Side-chain swaps in a minibinder against an R3H domain-containing protein

A binder for this site has to cover a helical surface where leucine, valine and methionine lie close to lysine, arginine and glutamate. The chemical problem is to bury the greasy groups without stripping water from charges that get no partner in return. The target is an R3H domain-containing protein from the Microgenomates group, and the binder is a 79-residue helical miniprotein.

Target sequence: MDNKDRNKIILELTCELLEKLNHEVENAFVEDVEGEENQVLVSLTVVRPGALIGLRGRNLAAIQLVLSLMVKVKFGEWVRVLLDINNYREEQKTRLQEMARDLAKRVMETGKSAEMMAMSSYERRLCHMAIQEIEGITSESEGEGEMRHLVIKKV

Starting binder sequence: SYDFDNEDDQMRFLRDVLNGLSDDAGLRFARASLELFARPAKEAGVDDEKDEWLRVFRRAVRVLQKRLPELEAKAAARQ

Here is the predicted structure of the unmutated complex.
Amino acid sequence: MDNKDRNKIILELTCELLEKLNHEVENAFVEDVEGEENQVLVSLTVVRPGALIGLRGRNLAAIQLVLSLMVKVKFGEWVRVLLDINNYREEQKTRLQEMARDLAKRVMETGKSAEMMAMSSYERRLCHMAIQEIEGITSESEGEGEMRHLVIKKV
Amino acid sequence: SYDFDNEDDQMRFLRDVLNGLSDDAGLRFARASLELFARPAKEAGVDDEKDEWLRVFRRAVRVLQKRLPELEAKAAARQ
Repeated sequence: MDNKDRNKIILELTCELLEKLNHEVENAFVEDVEGEENQVLVSLTVVRPGALIGLRGRNLAAIQLVLSLMVKVKFGEWVRVLLDINNYREEQKTRLQEMARDLAKRVMETGKSAEMMAMSSYERRLCHMAIQEIEGITSESEGEGEMRHLVIKKV
Repeated sequence: SYDFDNEDDQMRFLRDVLNGLSDDAGLRFARASLELFARPAKEAGVDDEKDEWLRVFRRAVRVLQKRLPELEAKAAARQ
């Protein structure tokens, strides 16, 4: 079975799972992930993406795990199934970076440090990158585990 | 922190997510997953006693099955 036929079945399983989770799926398509062996990306649109994605993407991550396990059982090979819902990955990046820039401007104006919400190490890196060229501003990670967050400070 | 190449961490993650979902979302997730998990084994005719990879699948099924009665009891208690 070639990857095109396999990927079509993965797309069908993904859509069926999401429909069972009470999500109407539109504009669904699947593609291989360039440079990554045995990974596929399913991109799709739903009416209520926040409910599907869950807090900090945890529901989305569980759906991806379950789909990958189904694929392993069906095809005998590990294929990591990734989902991108309503262009969420790019929109979340943009939102976090805009928030970081806005807080950095406020820190510059007031001189008072600002704390961002708890977020993953990847999300903290995105925010740091967004403000790294702003002179007079620095950022540090503080907290532990799920409470770890970025603090934006005036130099 | 989860190593998603590690089976124990995959199961721990699944349990942690189920514990963090709302009762309605968790119920739908558990039911949908169990229904879809049953289909690949049926379609392939796979003997799940002899296939090591089906052991991981059965672990995931048990995580969902353990949680499902709790979610159903909570749903039944609502008006």

All structures and binding changes described here come from computation, not from laboratory measurement. Each mutant is made from the current lead, the best design up to that point, and is compared with it.

In the starting model, the binder's second helix supplies much of the interface. Its F29, L36 and F37 meet hydrophobic target residues, while its E35, R39 and E43 form salt bridges with the target's K20, E16 and K74, respectively.

1. On this prediction, V17W would make binding about the same. In the binder's first helix, V17 rests against the target's A62. Tryptophan keeps that contact, reaches the target's R58 and N59, and hydrogen-bonds to N59. Meanwhile, binder F29 loses target A62, and binder A32 loses target L21. The local gains may be offset by these losses, and the starting design remains the lead.

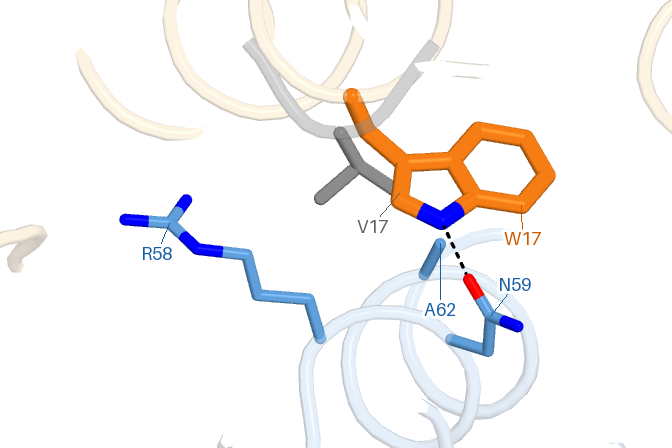
V17W beside target R58, N59 and A62, with the old side chain in gray, the new one in orange and target residues in blue. These views use one predicted model apiece and draw its polar contacts as dashes; a bond that most other predictions lack is treated as absent in the text.

2. If you make L36H in this binder, predicted binding to the target goes down sharply. L36 sits in the second helix, nestled among the target's E16, L17, K20 and M70. With histidine there, the binder cannot be placed reliably, so its new contacts are unknown. A polar ring is probably a poor substitute for leucine among these hydrocarbon surfaces. The swap is dropped.

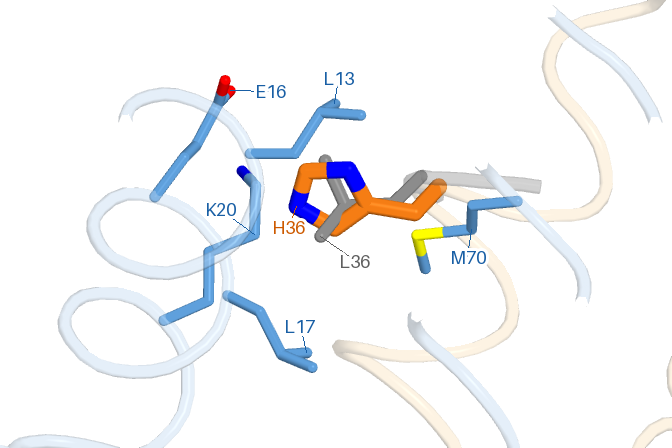
L36H, overlaid on the earlier design's pose, with target L13, E16, L17, K20 and M70.

3. Status of F37I/F57Y: predicted affinity roughly retained from the current lead. In the second helix, binder F37 lies against the target's V66, L69 and M70. The smaller isoleucine gives up L69, while binder S33 picks up target V66. In the third helix, tyrosine meets target V73 as phenylalanine does. The pair seems tolerated because most of the hydrophobic cover survives, but neither swap is kept.

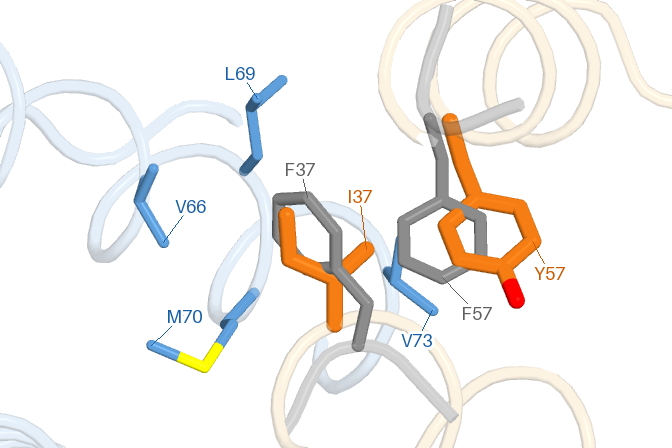
F37I/F57Y with target V66, L69, M70 and V73.

4. On this prediction, L14M would make binding much weaker. L14, in the binder's first helix, only grazes the target's V66, and the mutant yields no trustworthy bound structure. So slight a contact does not explain the loss, though leucine may help hold the binder's own helices together. The lead keeps L14.

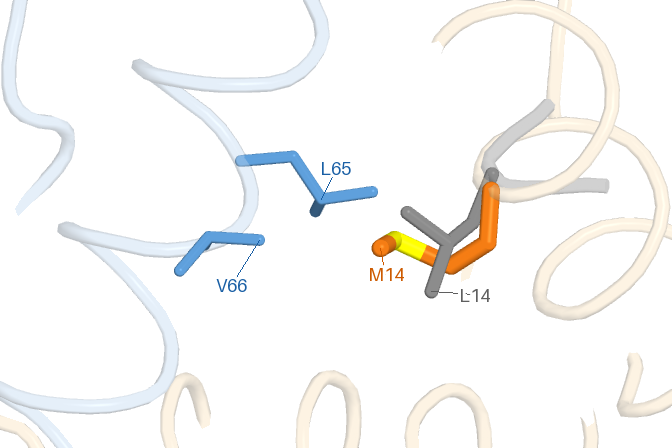
L14M, superimposed on the earlier design's pose, with target L65 and V66.

5. If you make P40L, modelled binding goes up by a large margin. P40, in the binder's second helix, touches the target's V73. Leucine instead reaches the target's L13, M70 and K74, spanning two target helices. Elsewhere, binder W53 gains target G76, and binder A32 loses target L21. Leucine probably buries more nonpolar surface, and it may also steady the helix by supplying the backbone NH that proline lacks. This mutant becomes the current lead.

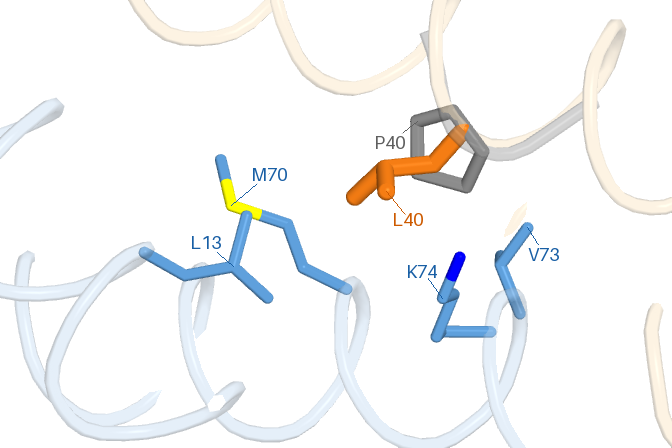
P40L with target L13, M70, V73 and K74.

6. Status of F13D: predicted affinity diminished versus the current lead. From the first helix, binder F13 covers the target's R58, A61 and A62, whereas aspartate holds no lasting contact. Even with an arginine nearby, no salt bridge results. The alanines offer only methyl side chains, which likely suit a nonpolar partner better than a short, charged one. The swap is dropped.

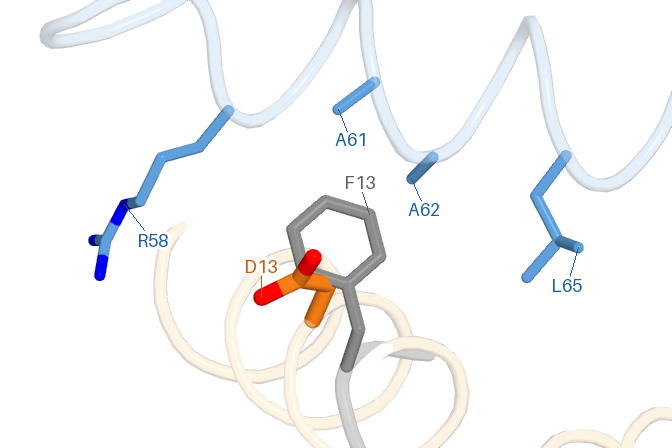
F13D with target R58, A61, A62 and L65.

7. On this prediction, R28Y would make binding weaker. R28, in the binder's second helix, lies along the target's L21 and N22, and tyrosine only brushes them. Arginine's flexible chain may follow this surface in a way that a rigid ring cannot. The lead keeps R28.

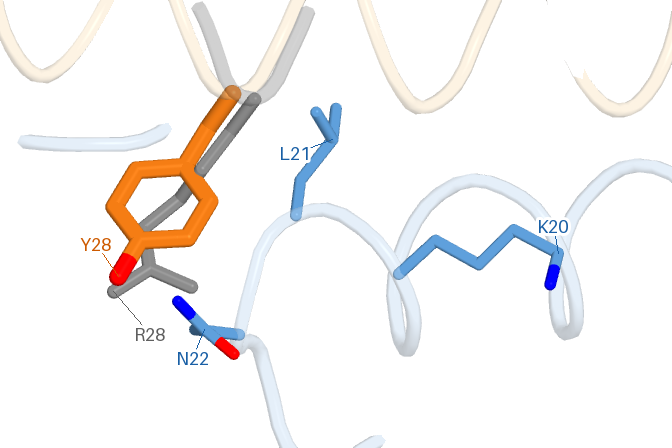
R28Y with target K20, L21 and N22.

8. If you make A32W, binding is expected to go down steeply. A32 faces the target's K20 from the binder's second helix, between its F29 and L36. The tryptophan mutant has no dependable placement on the target. Where a methyl group already makes contact, there is plausibly too little room for an indole ring. Alanine stays.

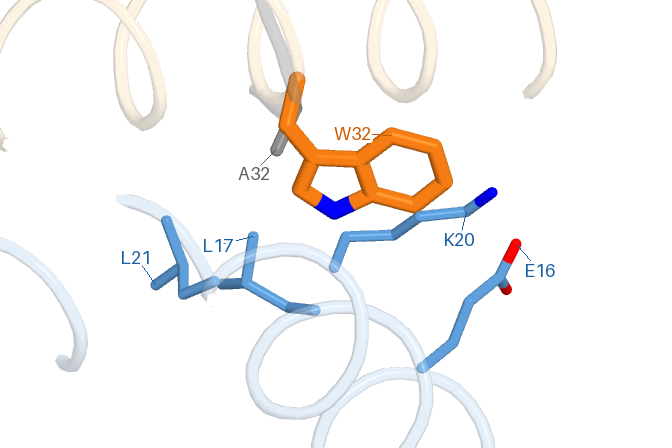
A32W with target E16, L17, K20 and L21.

9. Status of W53E: predicted affinity improved over the current lead. W53, in a binder loop, leans on the target's K72 and G76. Glutamate trades that packing for a salt bridge with K72. At a site that is probably partly exposed to water, pairing with the lysine's charge appears more useful than laying a ring against it. The new lead carries P40L/W53E.

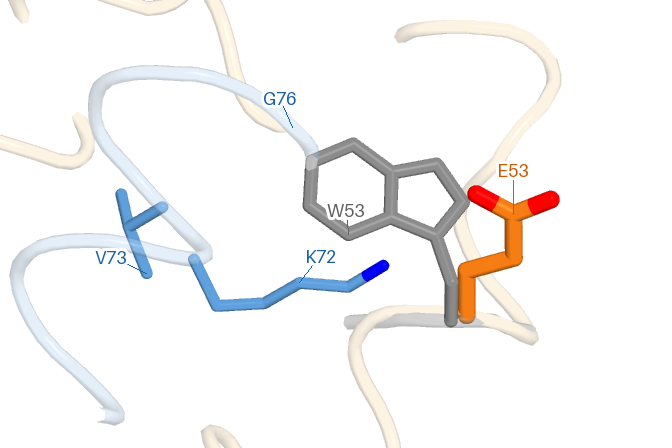
W53E with target K72, V73 and G76.

10. On this prediction, A32E/F37W would make binding far weaker. Both swaps enlarge side chains in the binder's second helix. Glutamate keeps alanine's contact with target K20 and adds target L21, while tryptophan retains the target's V66, L69 and M70. Binder R28 gains a hydrogen bond to the K20 backbone, but binder E35 loses its salt bridge to K20, and binder L36 loses target E16 and K20. The extra bulk may shift the helix, although neither swap can be blamed alone. Both are dropped.

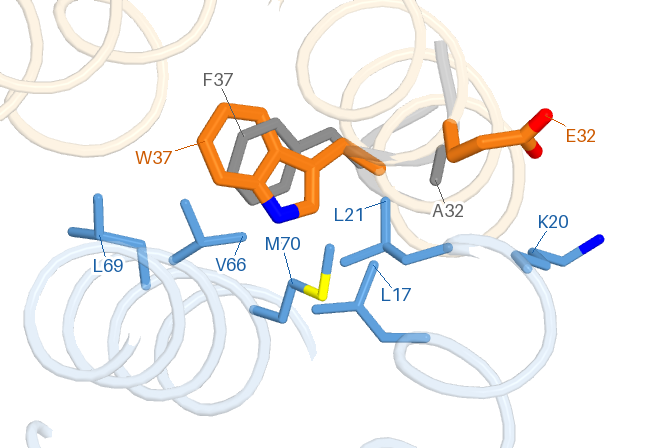
A32E/F37W with target L17, K20, L21, V66, L69 and M70.

11. If you make F4M/F13M, computed binding goes up. In a binder loop, F4 has no persistent target contact, and M4 just skims the target's R80. In the first helix, M13 keeps the target's A61 and A62 and exchanges R58 for L65, a natural partner for a flexible, nonpolar chain. Binder S33 gains target V66 and binder F57 gains target L69, while binder L54 loosens from target V73. The contacts suggest a role for position 13, but neither swap is tested alone. Both join the lead.

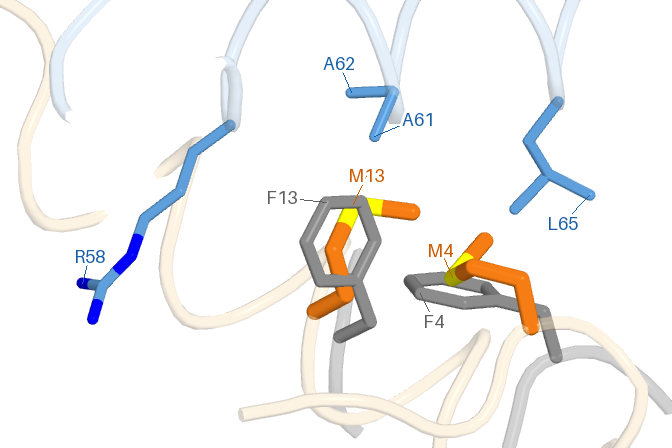
F4M/F13M with target R58, A61, A62 and L65.

12. Status of M13L/A32G: predicted affinity about level with the current lead. Leucine at binder position 13 still covers the target's A61 and A62, but takes R58 in place of L65. Glycine at position 32 reduces alanine's contact with target K20 to a light touch on L17 and K20. Binder M4 and L14 gain target L65, while binder F29 and S33 lose target I63 and V66, respectively. These shifts may cancel out, and the lead is unchanged.

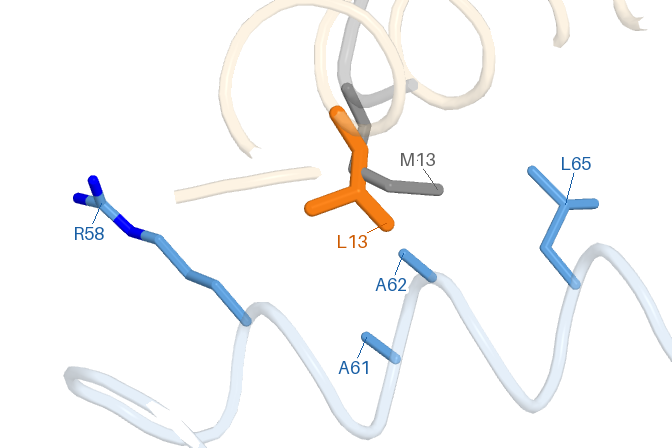
M13L with target R58, A61, A62 and L65.

13. On this prediction, L21F would make binding weaker. The binder's own L21 lies in a loop and scarcely reaches the target's N59. Phenylalanine makes fuller contact with N59, so lost packing does not explain the result. One possibility is that the ring screens a polar amide from water without replacing its hydrogen bonds. Leucine stays.

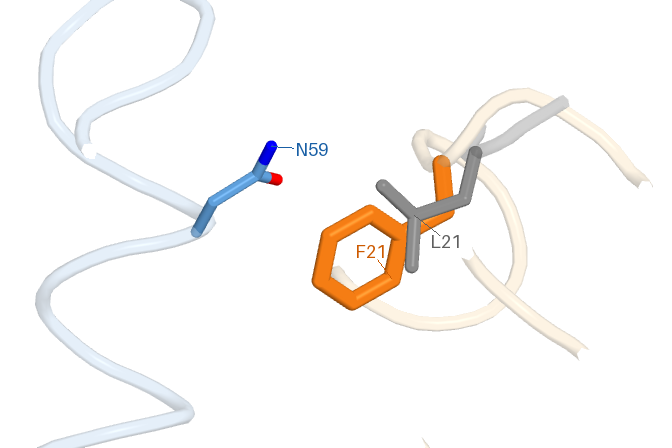
Binder swap L21F beside target N59.

14. If you make F29D/L40V, predicted binding falls a long way. Both positions are in the second helix, where binder F29 fits among the target's L21, A62, I63 and V66, and binder L40 meets the target's L13, M70 and K74. The mutant's bound position is too uncertain to read. Aspartate would put a charge into a hydrophobic patch, while valine is shorter than leucine and less suited to a helix. Either could contribute, and neither is kept.

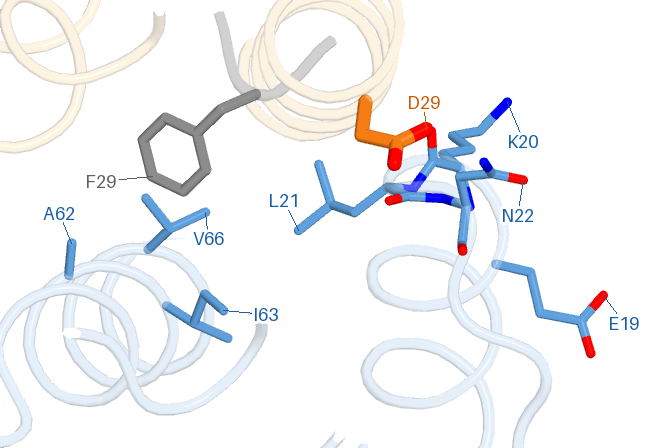
F29D, overlaid on the earlier design's pose, with target E19, K20, L21, N22, A62, I63 and V66.

15. Status of R39K/A41T: modelled affinity essentially retained from the current lead. In the binder's second helix, lysine preserves arginine's salt bridge with target E16, and threonine, like alanine, only grazes target V73. The positive charge at position 39 seems to matter more than the group that carries it. The lead stays as it is.

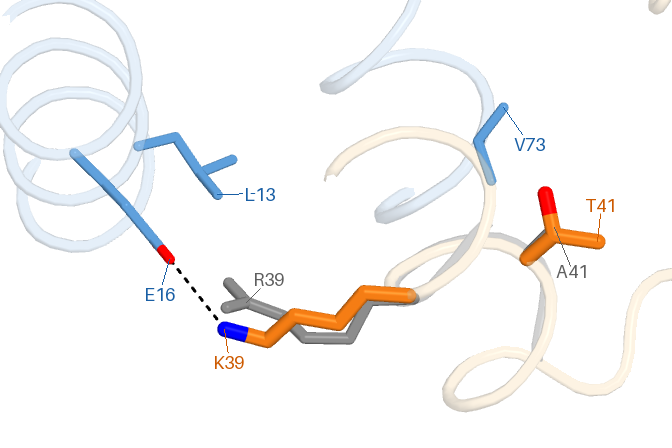
R39K/A41T with target L13, E16 and V73.

16. On this prediction, L40W/L54Q would make binding much weaker. Tryptophan at binder position 40 keeps the target's L13, M70 and K74 and adds I9. In the binder loop, L54 lightly touches target K72 and V73, and glutamine brushes only V73. Binder R28 gains target K20, but binder S33, V56 and F57 lose target V66, W78 and L69, respectively. The large ring may prop the surfaces apart, or glutamine may unsettle the loop. The effects cannot be separated, and both swaps are dropped.

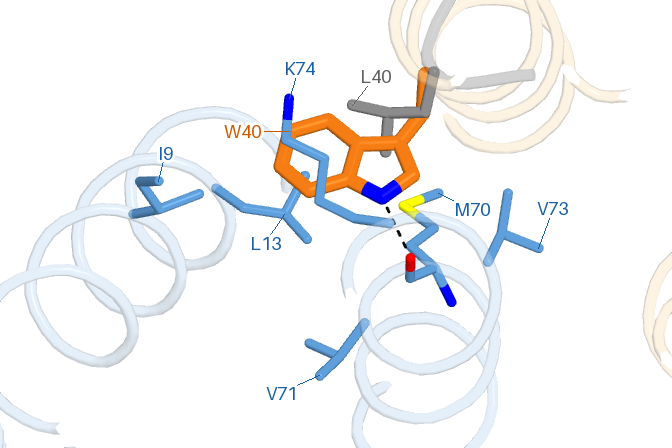
L40W with target I9, L13, M70, V71, V73 and K74.

17. If you make N6D, predicted binding more or less stays put. Neither asparagine nor aspartate at this binder loop position keeps hold of the target, so the new charge probably remains in water. Binder V56 loses its contact with target W78 at no evident cost. The swap is not carried forward.

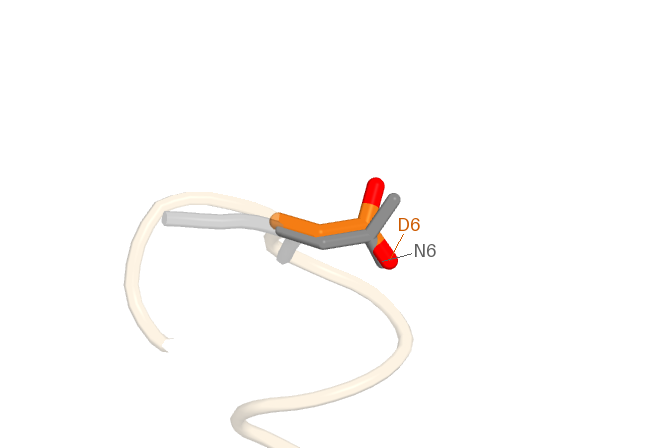
N6D, with no target residue near enough to be drawn.

18. Status of L36M: predicted affinity roughly retained from the current lead. In the binder's second helix, methionine keeps leucine's contacts with the target's E16, L17, K20 and M70 and adds L13. Binder S33 and V56 lose target V66 and W78, respectively. Set beside L36H, this suggests that the position suits a nonpolar chain of about leucine's size. The lead keeps L36.

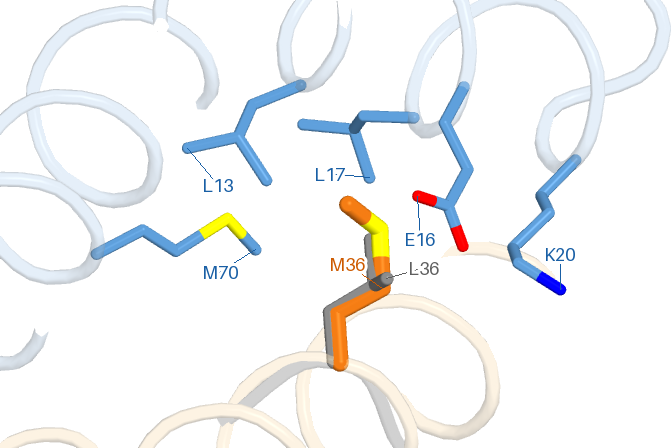
L36M with target L13, E16, L17, K20 and M70.

The best design overall is mutant 11, which carries F4M/F13M/P40L/W53E. It is predicted to bind far better than the starting design, and its interface is modelled with confidence.

Final binder sequence: SYDMDNEDDQMRMLRDVLNGLSDDAGLRFARASLELFARLAKEAGVDDEKDEELRVFRRAVRVLQKRLPELEAKAAARQ

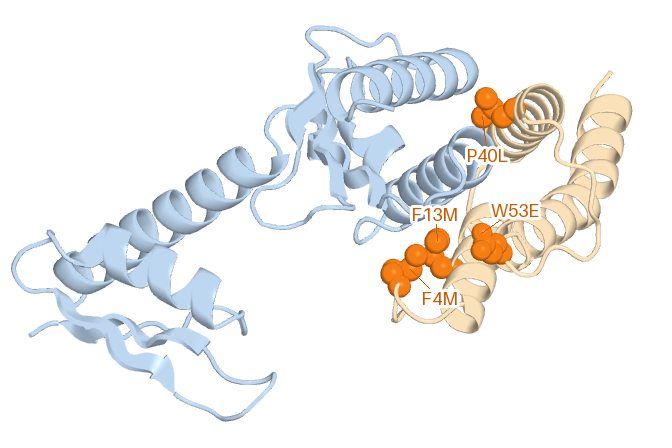
The whole final complex, with the target in pale blue, the binder in pale orange and the side chains that differ from the start as orange spheres.

For this target, the predictions favor a hydrophobic stripe along the binder's second helix. F29, L36, F37 and L40 cover a target surface that includes L13, L17, L21, I63, V66, L69 and M70. Leucine at binder position 40 gives the clearest gain, position 36 accepts leucine or methionine, and position 32 appears best kept small. In the first helix, position 13 favors a nonpolar side chain over the target's A61 and A62, and L14 is worth keeping despite its slight contact.

Around that stripe, the favored designs match charges, with binder E35, E43 and E53 facing target K20, K74 and K72, and arginine or lysine at binder position 39 facing target E16. The predictions argue against histidine at binder position 36, aspartate at 13, and the aromatic swaps tried at 21, 28 and 32. Aspartate at 29, glutamate at 32, tryptophan at 37, valine or tryptophan at 40 and glutamine at 54 are also suspect, though each appears only in a double mutant. Overall, the predictions favor side chains that fit their patch of the target while leaving their neighbors' contacts largely in place.